Side-chain substitutions in a minibinder against a Bacteroidota response regulatory domain

The starting design is a helical minibinder of 90 residues that rests its first and third helices against the target, a response regulatory domain-containing protein from Bacteroidota. All structures and outcomes described here are computed predictions, plausible but unconfirmed by measurement.

Target sequence: METIIVQDKDESILDVLTLALEQEGFEVISVNTCDEKKILELIDKQRPHAVMLDIRLSDQDCIEVCKMIKLKYPHLPVIALSCNSNVHEQYHEDGFDGYIQKPFDLDLLYKVIRKHISK

Starting binder sequence: MSKKERELIEAQKKALLAWYDELVEQMLEIFDKKAVEEYAKLVKEVLDLFFAKDNIDGAFTALNDTNEIIRKGKLEGYEDKIEELEKMLN

Structure prediction before any mutation:
Amino acid sequence: METIIVQDKDESILDVLTLALEQEGFEVISVNTCDEKKILELIDKQRPHAVMLDIRLSDQDCIEVCKMIKLKYPHLPVIALSCNSNVHEQYHEDGFDGYIQKPFDLDLLYKVIRKHISK
Amino acid sequence: MSKKERELIEAQKKALLAWYDELVEQMLEIFDKKAVEEYAKLVKEVLDLFFAKDNIDGAFTALNDTNEIIRKGKLEGYEDKIEELEKMLN
């Protein structure tokens, strides 16, 4: 069973991600803050197959967390969630391996996740 | 419908309503208040009807159309979009 860490400050988004990914057969670990130490500790302990980070405009902390994840776990996929339409142009420069623009339907969510956790 | 499918639908409705509120606030920063209030009222009525039918795809489409209006910075085709939304209510 593959494990995904999902981070988003919005409880409604965490609920959707948790329910949808669990229905698709993933184990989900949810976090409501983009705390570098907490997220790195969870990765080390839980050994997830991917991490999803919510990126709000001007949220430099989560971009820095992504960079630290890629530095320590270069093969661990990190996927950006963003309301901003320019995420398709910016995500790679910020260090993410993929992106999902909010809002998203479930088919898009599953497609992006399966692309990065190949099965 | 299974219990898990019901839980997911209700979670999606809550997320879509939160997104609707955010989009309306964004429109008020860009467009004329009277035009935004008229458009937002119709979008909300369409969302309520889609929610009553558990039609999450329809609700997503209505909000995505609103997001496109914000991205373009124009209410171009505003009347056509209102007419389209009203047809969805039928």
């Amino acid at each position: 069973m593959e494990t995904i860490i999902v981070q988003d400050k919005d409880e409604s988004i965490l609920d959707v991600l948790t329910l949808a990914l669990e229905q698709e057969g993933f184990e989900v670990i949810s976090v409501n803050t983009c705390d570098e130490k907490k997220i790195l500790e969870l990765i080390d302990k839980q050994r997830p197959h991917a991490v999803m980070l919510d990126i709000r405009l001007s949220d430099q902390d989560c971009i820095e967390v992504c960079k630290m994840i890629k530095l320590k776990y270069p093969h661990l996929p990190v996927i950006a969630l963003s309301c901003n339409s320019n995420v398709h142009e910016q995500y790679h420069e910020d260090g993410f391996d993929g992106y999902i623009q909010k809002p998203f339907d479930l088919d898009l969510l599953y497609k992006v996740i399966r692309k990065h956790i190949s099965k | 419908m299974s219990k898990k499918e019901r839980e997911l639908i209700e979670a999606q409705k809550k997320a879509l309503l939160a997104w609707y509120d955010e989009l309306v606030e964004q429109m008020l920063e860009i467009f004329d208040k009277k035009a935004v209030e008229e458009y937002a009222k119709l979008v909300k009525e369409v969302l309520d009807l889609f929610f009553a039918k558990d039609n999450i795809d329809g609700a997503f489409t209505a909000l995505n159309d609103t997001n496109e209006i914000i991205r373009k910075g124009k209410l171009e085709g505003y009347e056509d979009k209102i007419e389209e939304l009203e047809k969805m209510l039928n």

Along the binder's first helix, Leu8 sits against target Leu19, Ala20 and Leu106, while binder Ala11, Gln12 and Ala15 follow the target helix that carries Ser12, Asp15 and Val16. Binder Trp19 reaches Pro103 in a target loop. From the third helix, Phe60 covers target Pro103, Phe104 and Asp105, and Arg71 meets target Ser85. Each variant makes one substitution in the binder and is compared with the template, meaning the best design so far.

Is predicted binding lost when Ala15 is changed to Asn?

Result: Yes, predicted binding declines. Ala15, in the first helix, lies against target Ser12, whereas the Asn variant cannot be placed on the target with confidence. A larger, polar side chain may fit poorly where the two helices run close together. Ala15 stays.

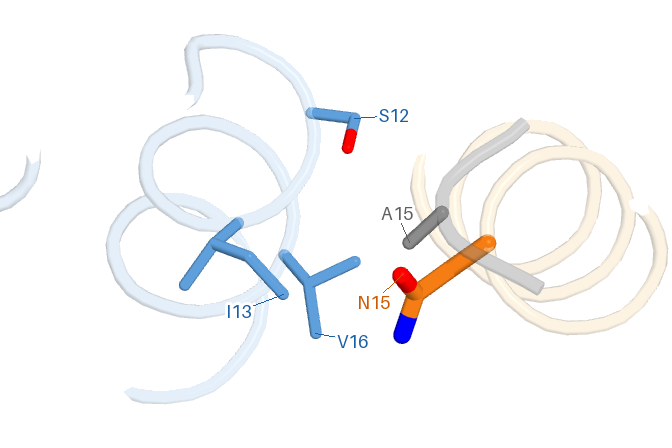
Binder Ala15 to Asn near target Ser12, Ile13 and Val16, with the old side chain gray, the new one orange and target residues blue. In every panel, a dashed line is a polar contact in that particular model; the text goes by what most predictions agree on, which may be fewer bonds.

Can Trp19 to Lys be regarded as beneficial for engagement of the target?

Result: No, it is predicted to be detrimental. The Trp ring extends from the first helix onto target Pro103, and with Lys no reliable arrangement of the complex emerges. A charged group is probably a poor partner for the nonpolar proline ring. The template is unchanged.

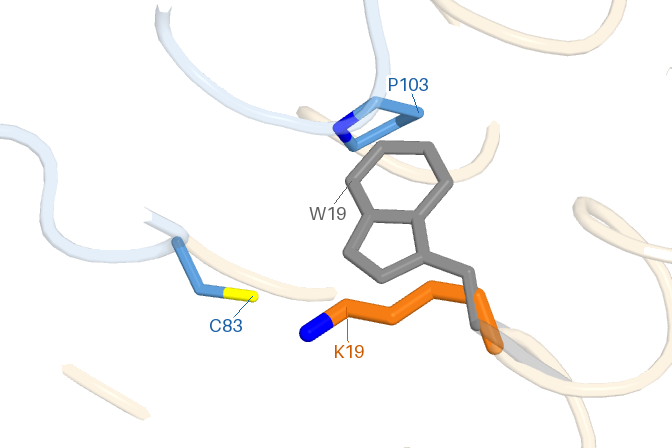
Binder Trp19 to Lys, with target Cys83 and Pro103.

What does Phe60 to Trp do to the binder's affinity for the target?

Result: Nothing meaningful; computed affinity holds steady. Phe60, in the third helix, spans target Pro103, Phe104 and Asp105. Trp adds a hydrogen bond to the backbone of target Phe104 but rests against that residue alone, so the gain and the loss may cancel. The substitution is not kept.

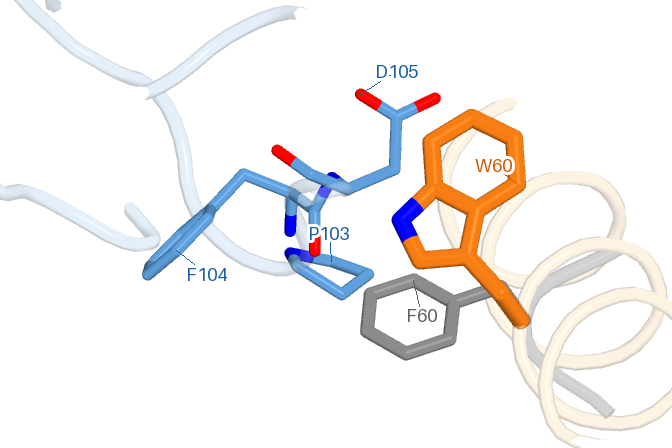
Binder Phe60 to Trp, with target Pro103, Phe104 and Asp105.

Does Glu5 to Arg reduce binding to the target?

Result: No, modelled binding holds. Glu5, near the start of the first helix, only grazes target Gln23, and Arg finds no lasting partner. Binder Arg71 also leaves target Ser85. Tolerance of a charge reversal suggests that position 5 is peripheral, and the template keeps Glu.

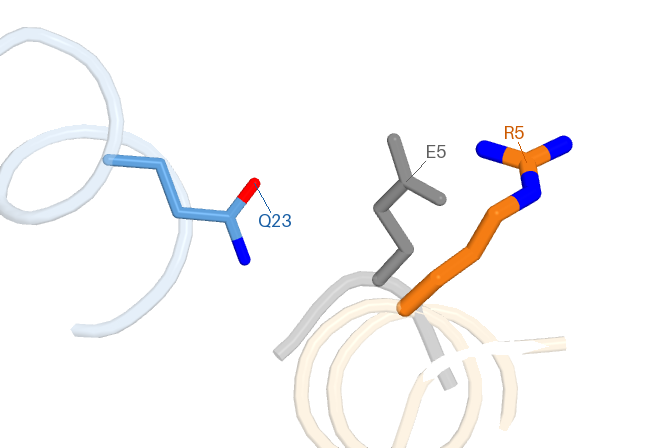
Binder Glu5 to Arg, with target Gln23.

Is binding lost on going from Phe60 to Tyr?

Result: No, a gain is predicted. Tyr preserves the ring's contacts with target Pro103, Phe104 and Asp105 and adds a hydrogen bond to the Phe104 backbone. Unlike Trp, it makes this bond without giving up coverage of the loop, which may explain the improvement even though binder Leu8 loses touch with target Leu19. This variant becomes the template.

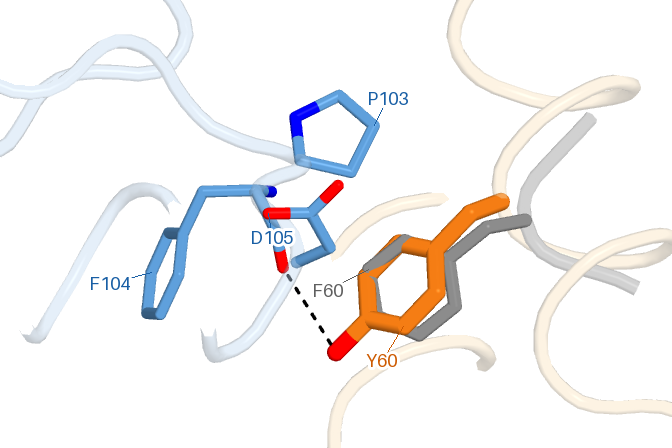
Binder Phe60 to Tyr, with target Pro103, Phe104 and Asp105.

Can Asn67 to Asp be considered helpful for engaging the target?

Result: No, it is predicted to be strongly detrimental. Asn67, in the third helix, lightly brushes target Cys83, Gln101, Lys102 and Pro103, and the Asp variant has no dependable placement. Asp is almost the same size, but it is negatively charged and lacks the amide's hydrogen-bond donor. Either difference could matter beside these loops. Asn67 is retained.

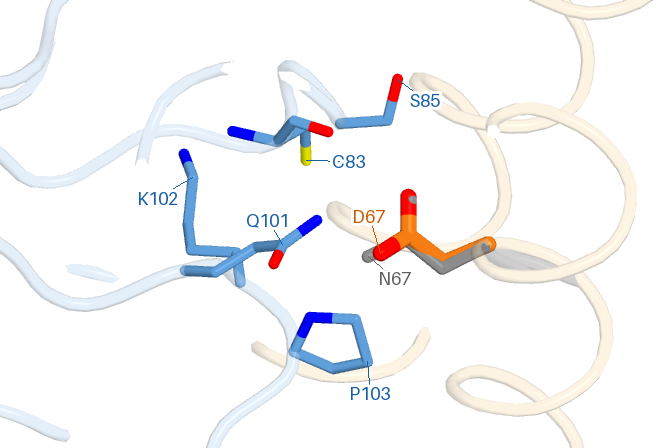
Binder Asn67 to Asp, laid onto the earlier design's pose, with target Cys83, Ser85, Gln101, Lys102 and Pro103.

What does Ala15 to Asn do to affinity now that the template carries Tyr60?

Result: It lowers predicted affinity sharply. In this template Ala15 nestles against target Ile13 and Val16, and Asn again leaves the binder's position uncertain. Those hydrocarbon side chains suit a methyl group but offer an amide no hydrogen bonds, a likely reason for the penalty. The template stands.

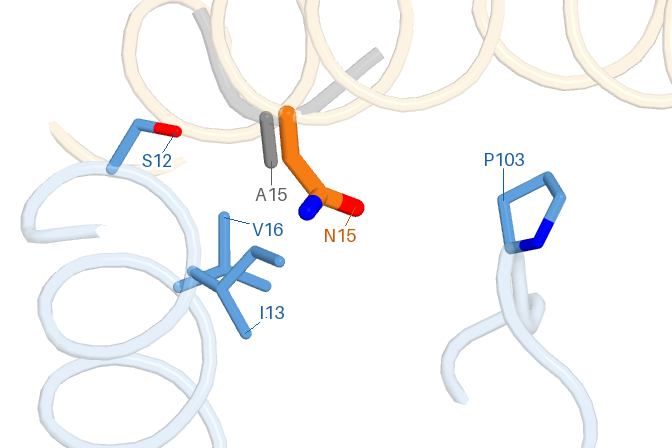
Binder Ala15 to Asn, with target Ser12, Ile13, Val16 and Pro103.

Does Lys14 to Arg reduce binding to the target?

Result: No, it increases predicted binding. Lys14, in the first helix, scarcely reaches target Ser12, whereas Arg forms a salt bridge with target Asp15. Its broad guanidinium group is well suited to pairing with a carboxylate, which probably contributes to the gain. Binder Leu8 also regains target Leu19, while binder Arg71 loses target Ser85. Arg14 is carried forward.

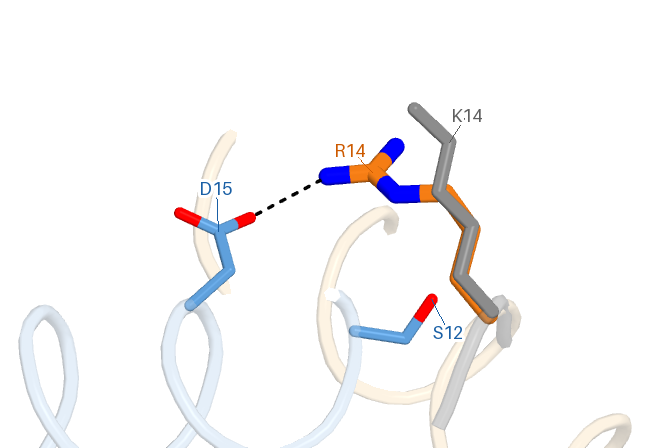
Binder Lys14 to Arg, with target Ser12 and Asp15.

Is binding lost with Leu8 to Val?

Result: Yes, computed binding declines steeply. Leu8 fills a nonpolar patch formed by target Leu19, Ala20 and Leu106. Val seems too short for it and only skims target Gln23 and Leu106. Farther away, binder Gln12 parts from target Val16, binder Leu63 parts from target Pro103, and binder Gln26 loses a hydrogen bond to the backbone of target Cys83. Binder Arg71 returns to target Ser85, but the spread of losses suggests that Leu8 helps seat the whole binder. Leu8 stays.

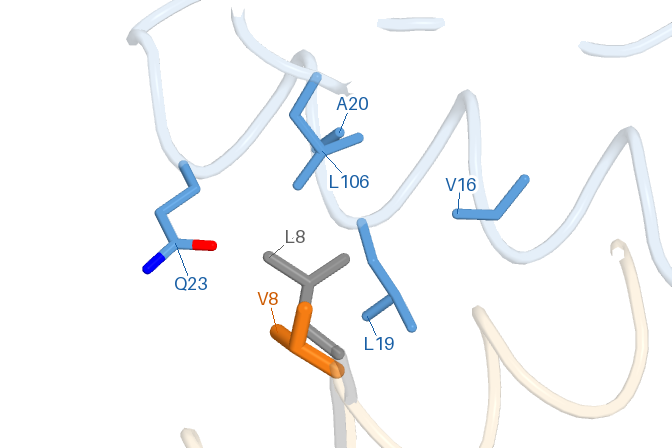
Binder Leu8 to Val, with target Val16, Leu19, Ala20, Gln23 and Leu106.

Can Trp19 to Ile be regarded as beneficial for engagement of the target?

Result: Yes, it is predicted to be beneficial. In the current template Trp19 touches target Ile13, Lys102, Pro103 and Phe104. Ile keeps all but Phe104, and binder Leu23, one helical turn along, now meets target Cys83. Taken with the Lys variant, this suggests that the site favors a nonpolar residue and that a compact one lets the helix settle better. Ile19 joins the template.

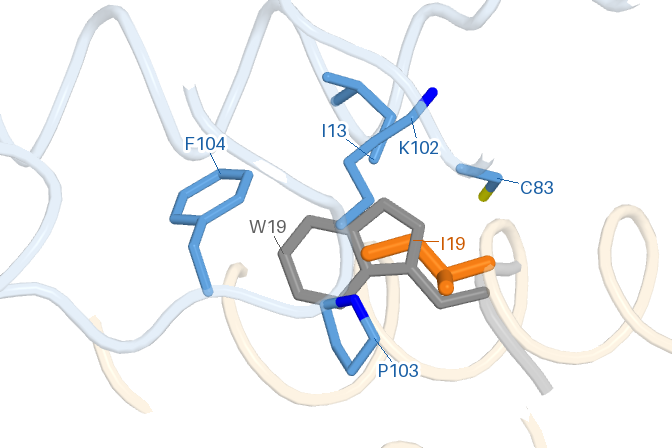
Binder Trp19 to Ile, with target Ile13, Cys83, Lys102, Pro103 and Phe104.

What does Glu7 to Tyr do to the binder's affinity?

Result: It lowers modelled affinity. Both side chains lean from the first helix onto target Leu19, so the aromatic ring brings no new partner. Meanwhile binder Ile19 loses its contact with target Ile13. A small shift of the helix could be responsible, though the contacts at position 7 do not explain the decline. Glu7 remains.

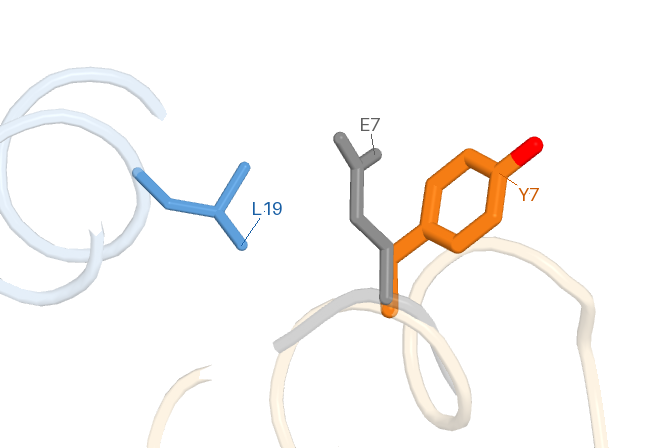
Binder Glu7 to Tyr, with target Leu19.

Does Gln12 to Leu reduce binding to the target?

Result: No, binding is expected to hold. Gln12, in the first helix, lies against target Val16 and Leu106, while Leu touches only Val16. Its greater hydrophobicity may make up for the narrower contact. With no clear advantage to Leu, the template keeps Gln12.

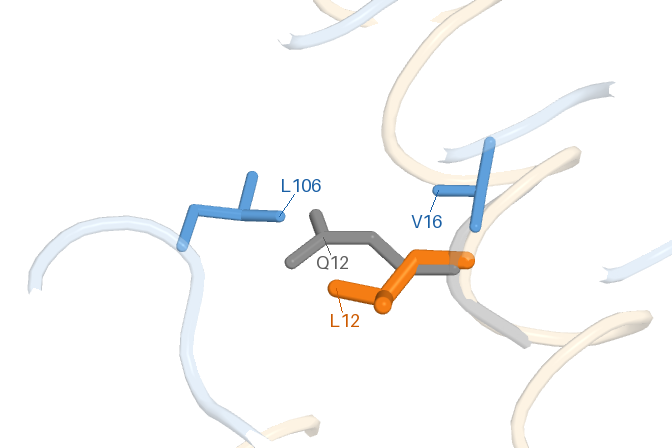
Binder Gln12 to Leu, with target Val16 and Leu106.

Is binding lost with Gln12 to Ile?

Result: Yes, predicted binding declines. Ile touches target Val16 and Leu106 just as Gln does, but binder Leu8 comes away from target Leu19. That same loss accompanies the favorable Tyr60 substitution, so it is not a sufficient explanation. Ile branches closer to the backbone than Gln or Leu and may fit less easily here. It is not adopted.

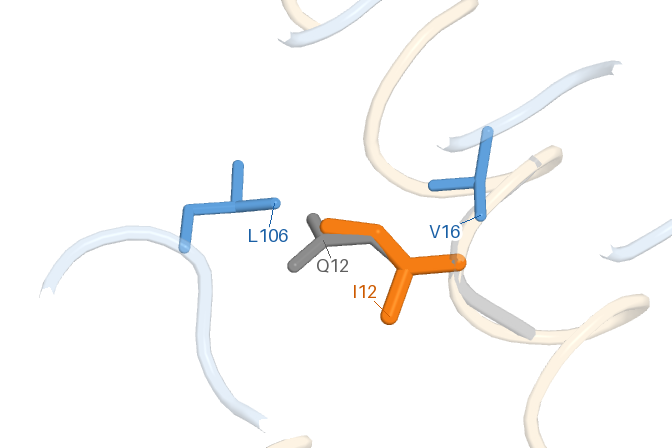
Binder Gln12 to Ile, with target Val16 and Leu106.

Can Tyr60 to Ile be counted as a benefit for engaging the target?

Result: Yes, a benefit is predicted. By this stage Tyr60 rests on target Pro103 and Phe104 and no longer shows its backbone hydrogen bond. Ile contacts target Pro103 and Asp105 instead. The position apparently needs neither an aromatic ring nor that bond, and fit against the loop may matter more, although the contacts alone do not show why Ile does better. Ile60 replaces Tyr in the template.

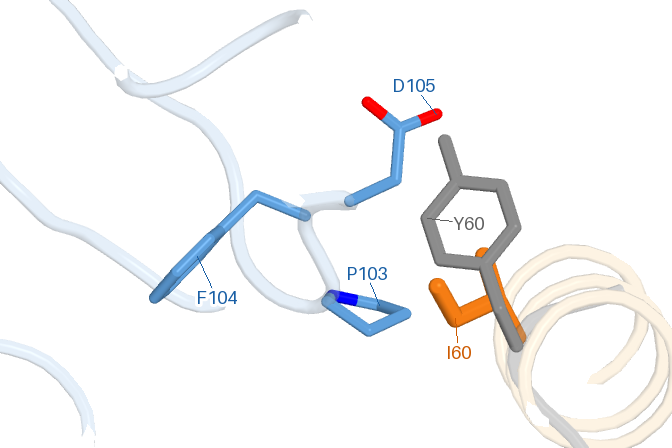
Binder Tyr60 to Ile, with target Pro103, Phe104 and Asp105.

What does Ala15 to Leu do to affinity for the target?

Result: It greatly lowers computed affinity. Ala15 here touches only target Val16, while Leu also reaches target Ile13 and Phe104. Binder Glu7 gains a hydrogen bond to target Gln23, and binder Ala18 meets target Ile13. However, the salt bridge from binder Arg14 to target Asp15 breaks, binder Leu8 and Gln12 lose target Leu19 and Val16 respectively, and binder Glu22 comes close to the like charge of target Asp54. As with Asn, extra bulk seems to be the problem, here displacing the helix from more valuable interactions. Ala15 is kept.

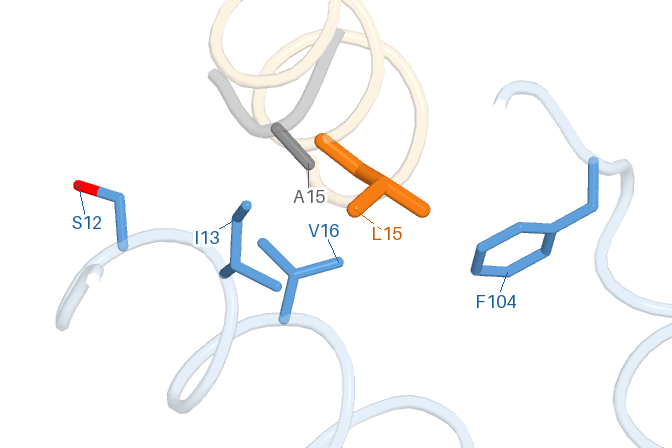
Binder Ala15 to Leu, with target Ser12, Ile13, Val16 and Phe104.

Does Glu29 to Pro reduce binding to the target?

Result: No, predicted binding holds. Glu29, at the far end of the first helix, makes only glancing contact with target Leu57, and Pro makes none that persists. Binder Ala15 picks up target Ile13. Proline often disrupts helices, but this site may be too far from the core of the interface for that to matter. The template is unchanged.

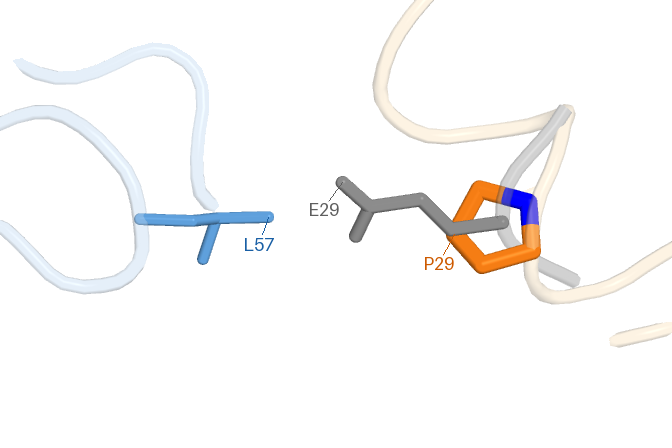
Binder Glu29 to Pro, with target Leu57.

The best design overall differs from the start by Lys14 to Arg, Trp19 to Ile and Phe60 to Ile, the last reached by way of Tyr. It is predicted to bind far better than the starting design, and its interface is modelled with confidence.

Final binder sequence: MSKKERELIEAQKRALLAIYDELVEQMLEIFDKKAVEEYAKLVKEVLDLFFAKDNIDGAITALNDTNEIIRKGKLEGYEDKIEELEKMLN

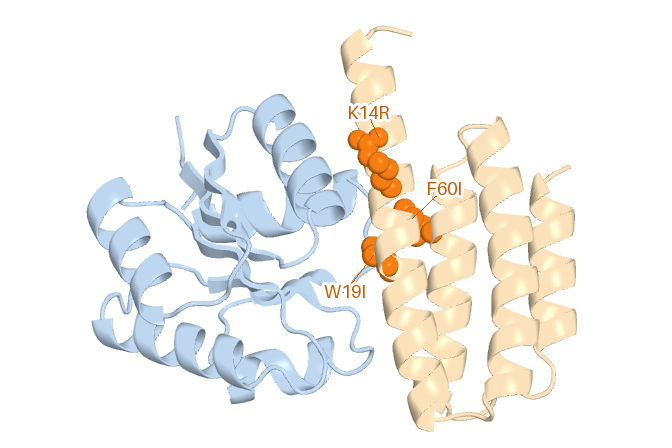
The whole final complex, with the target pale blue, the binder pale orange and the side chains that differ from the start as orange spheres.

What does this target want from a binder?

Along the first helix, the predictions favor a nonpolar side chain with the reach of Leu at position 8, against target Leu19, Ala20 and Leu106. They favor a small Ala at 15, which joins binder Ala11 and Gln12 around target Val16, and Arg at 14 to pair with target Asp15. Beside target Pro103 they prefer compact nonpolar residues, with Ile the best of those tried at both 19 and 60 and binder Leu63 alongside.

They also favor the neutral amide of binder Asn67, which in the final model hydrogen bonds to the backbone of target Lys102. Binder Glu22 forms salt bridges with target Arg56 and Lys102, binder Leu23 covers target Cys83, and binder Arg71 meets target Ser85, though no variant tests these three positions.

The predictions weigh most heavily against enlarging binder Ala15, shortening Leu8 or placing Asp at 67, and they also disfavor Lys at 19, Ile at 12 and Tyr at 7. The substitutions at peripheral positions 5 and 29 make little difference. Overall, they favor side chains that keep both helices well seated over those that simply touch more of the target.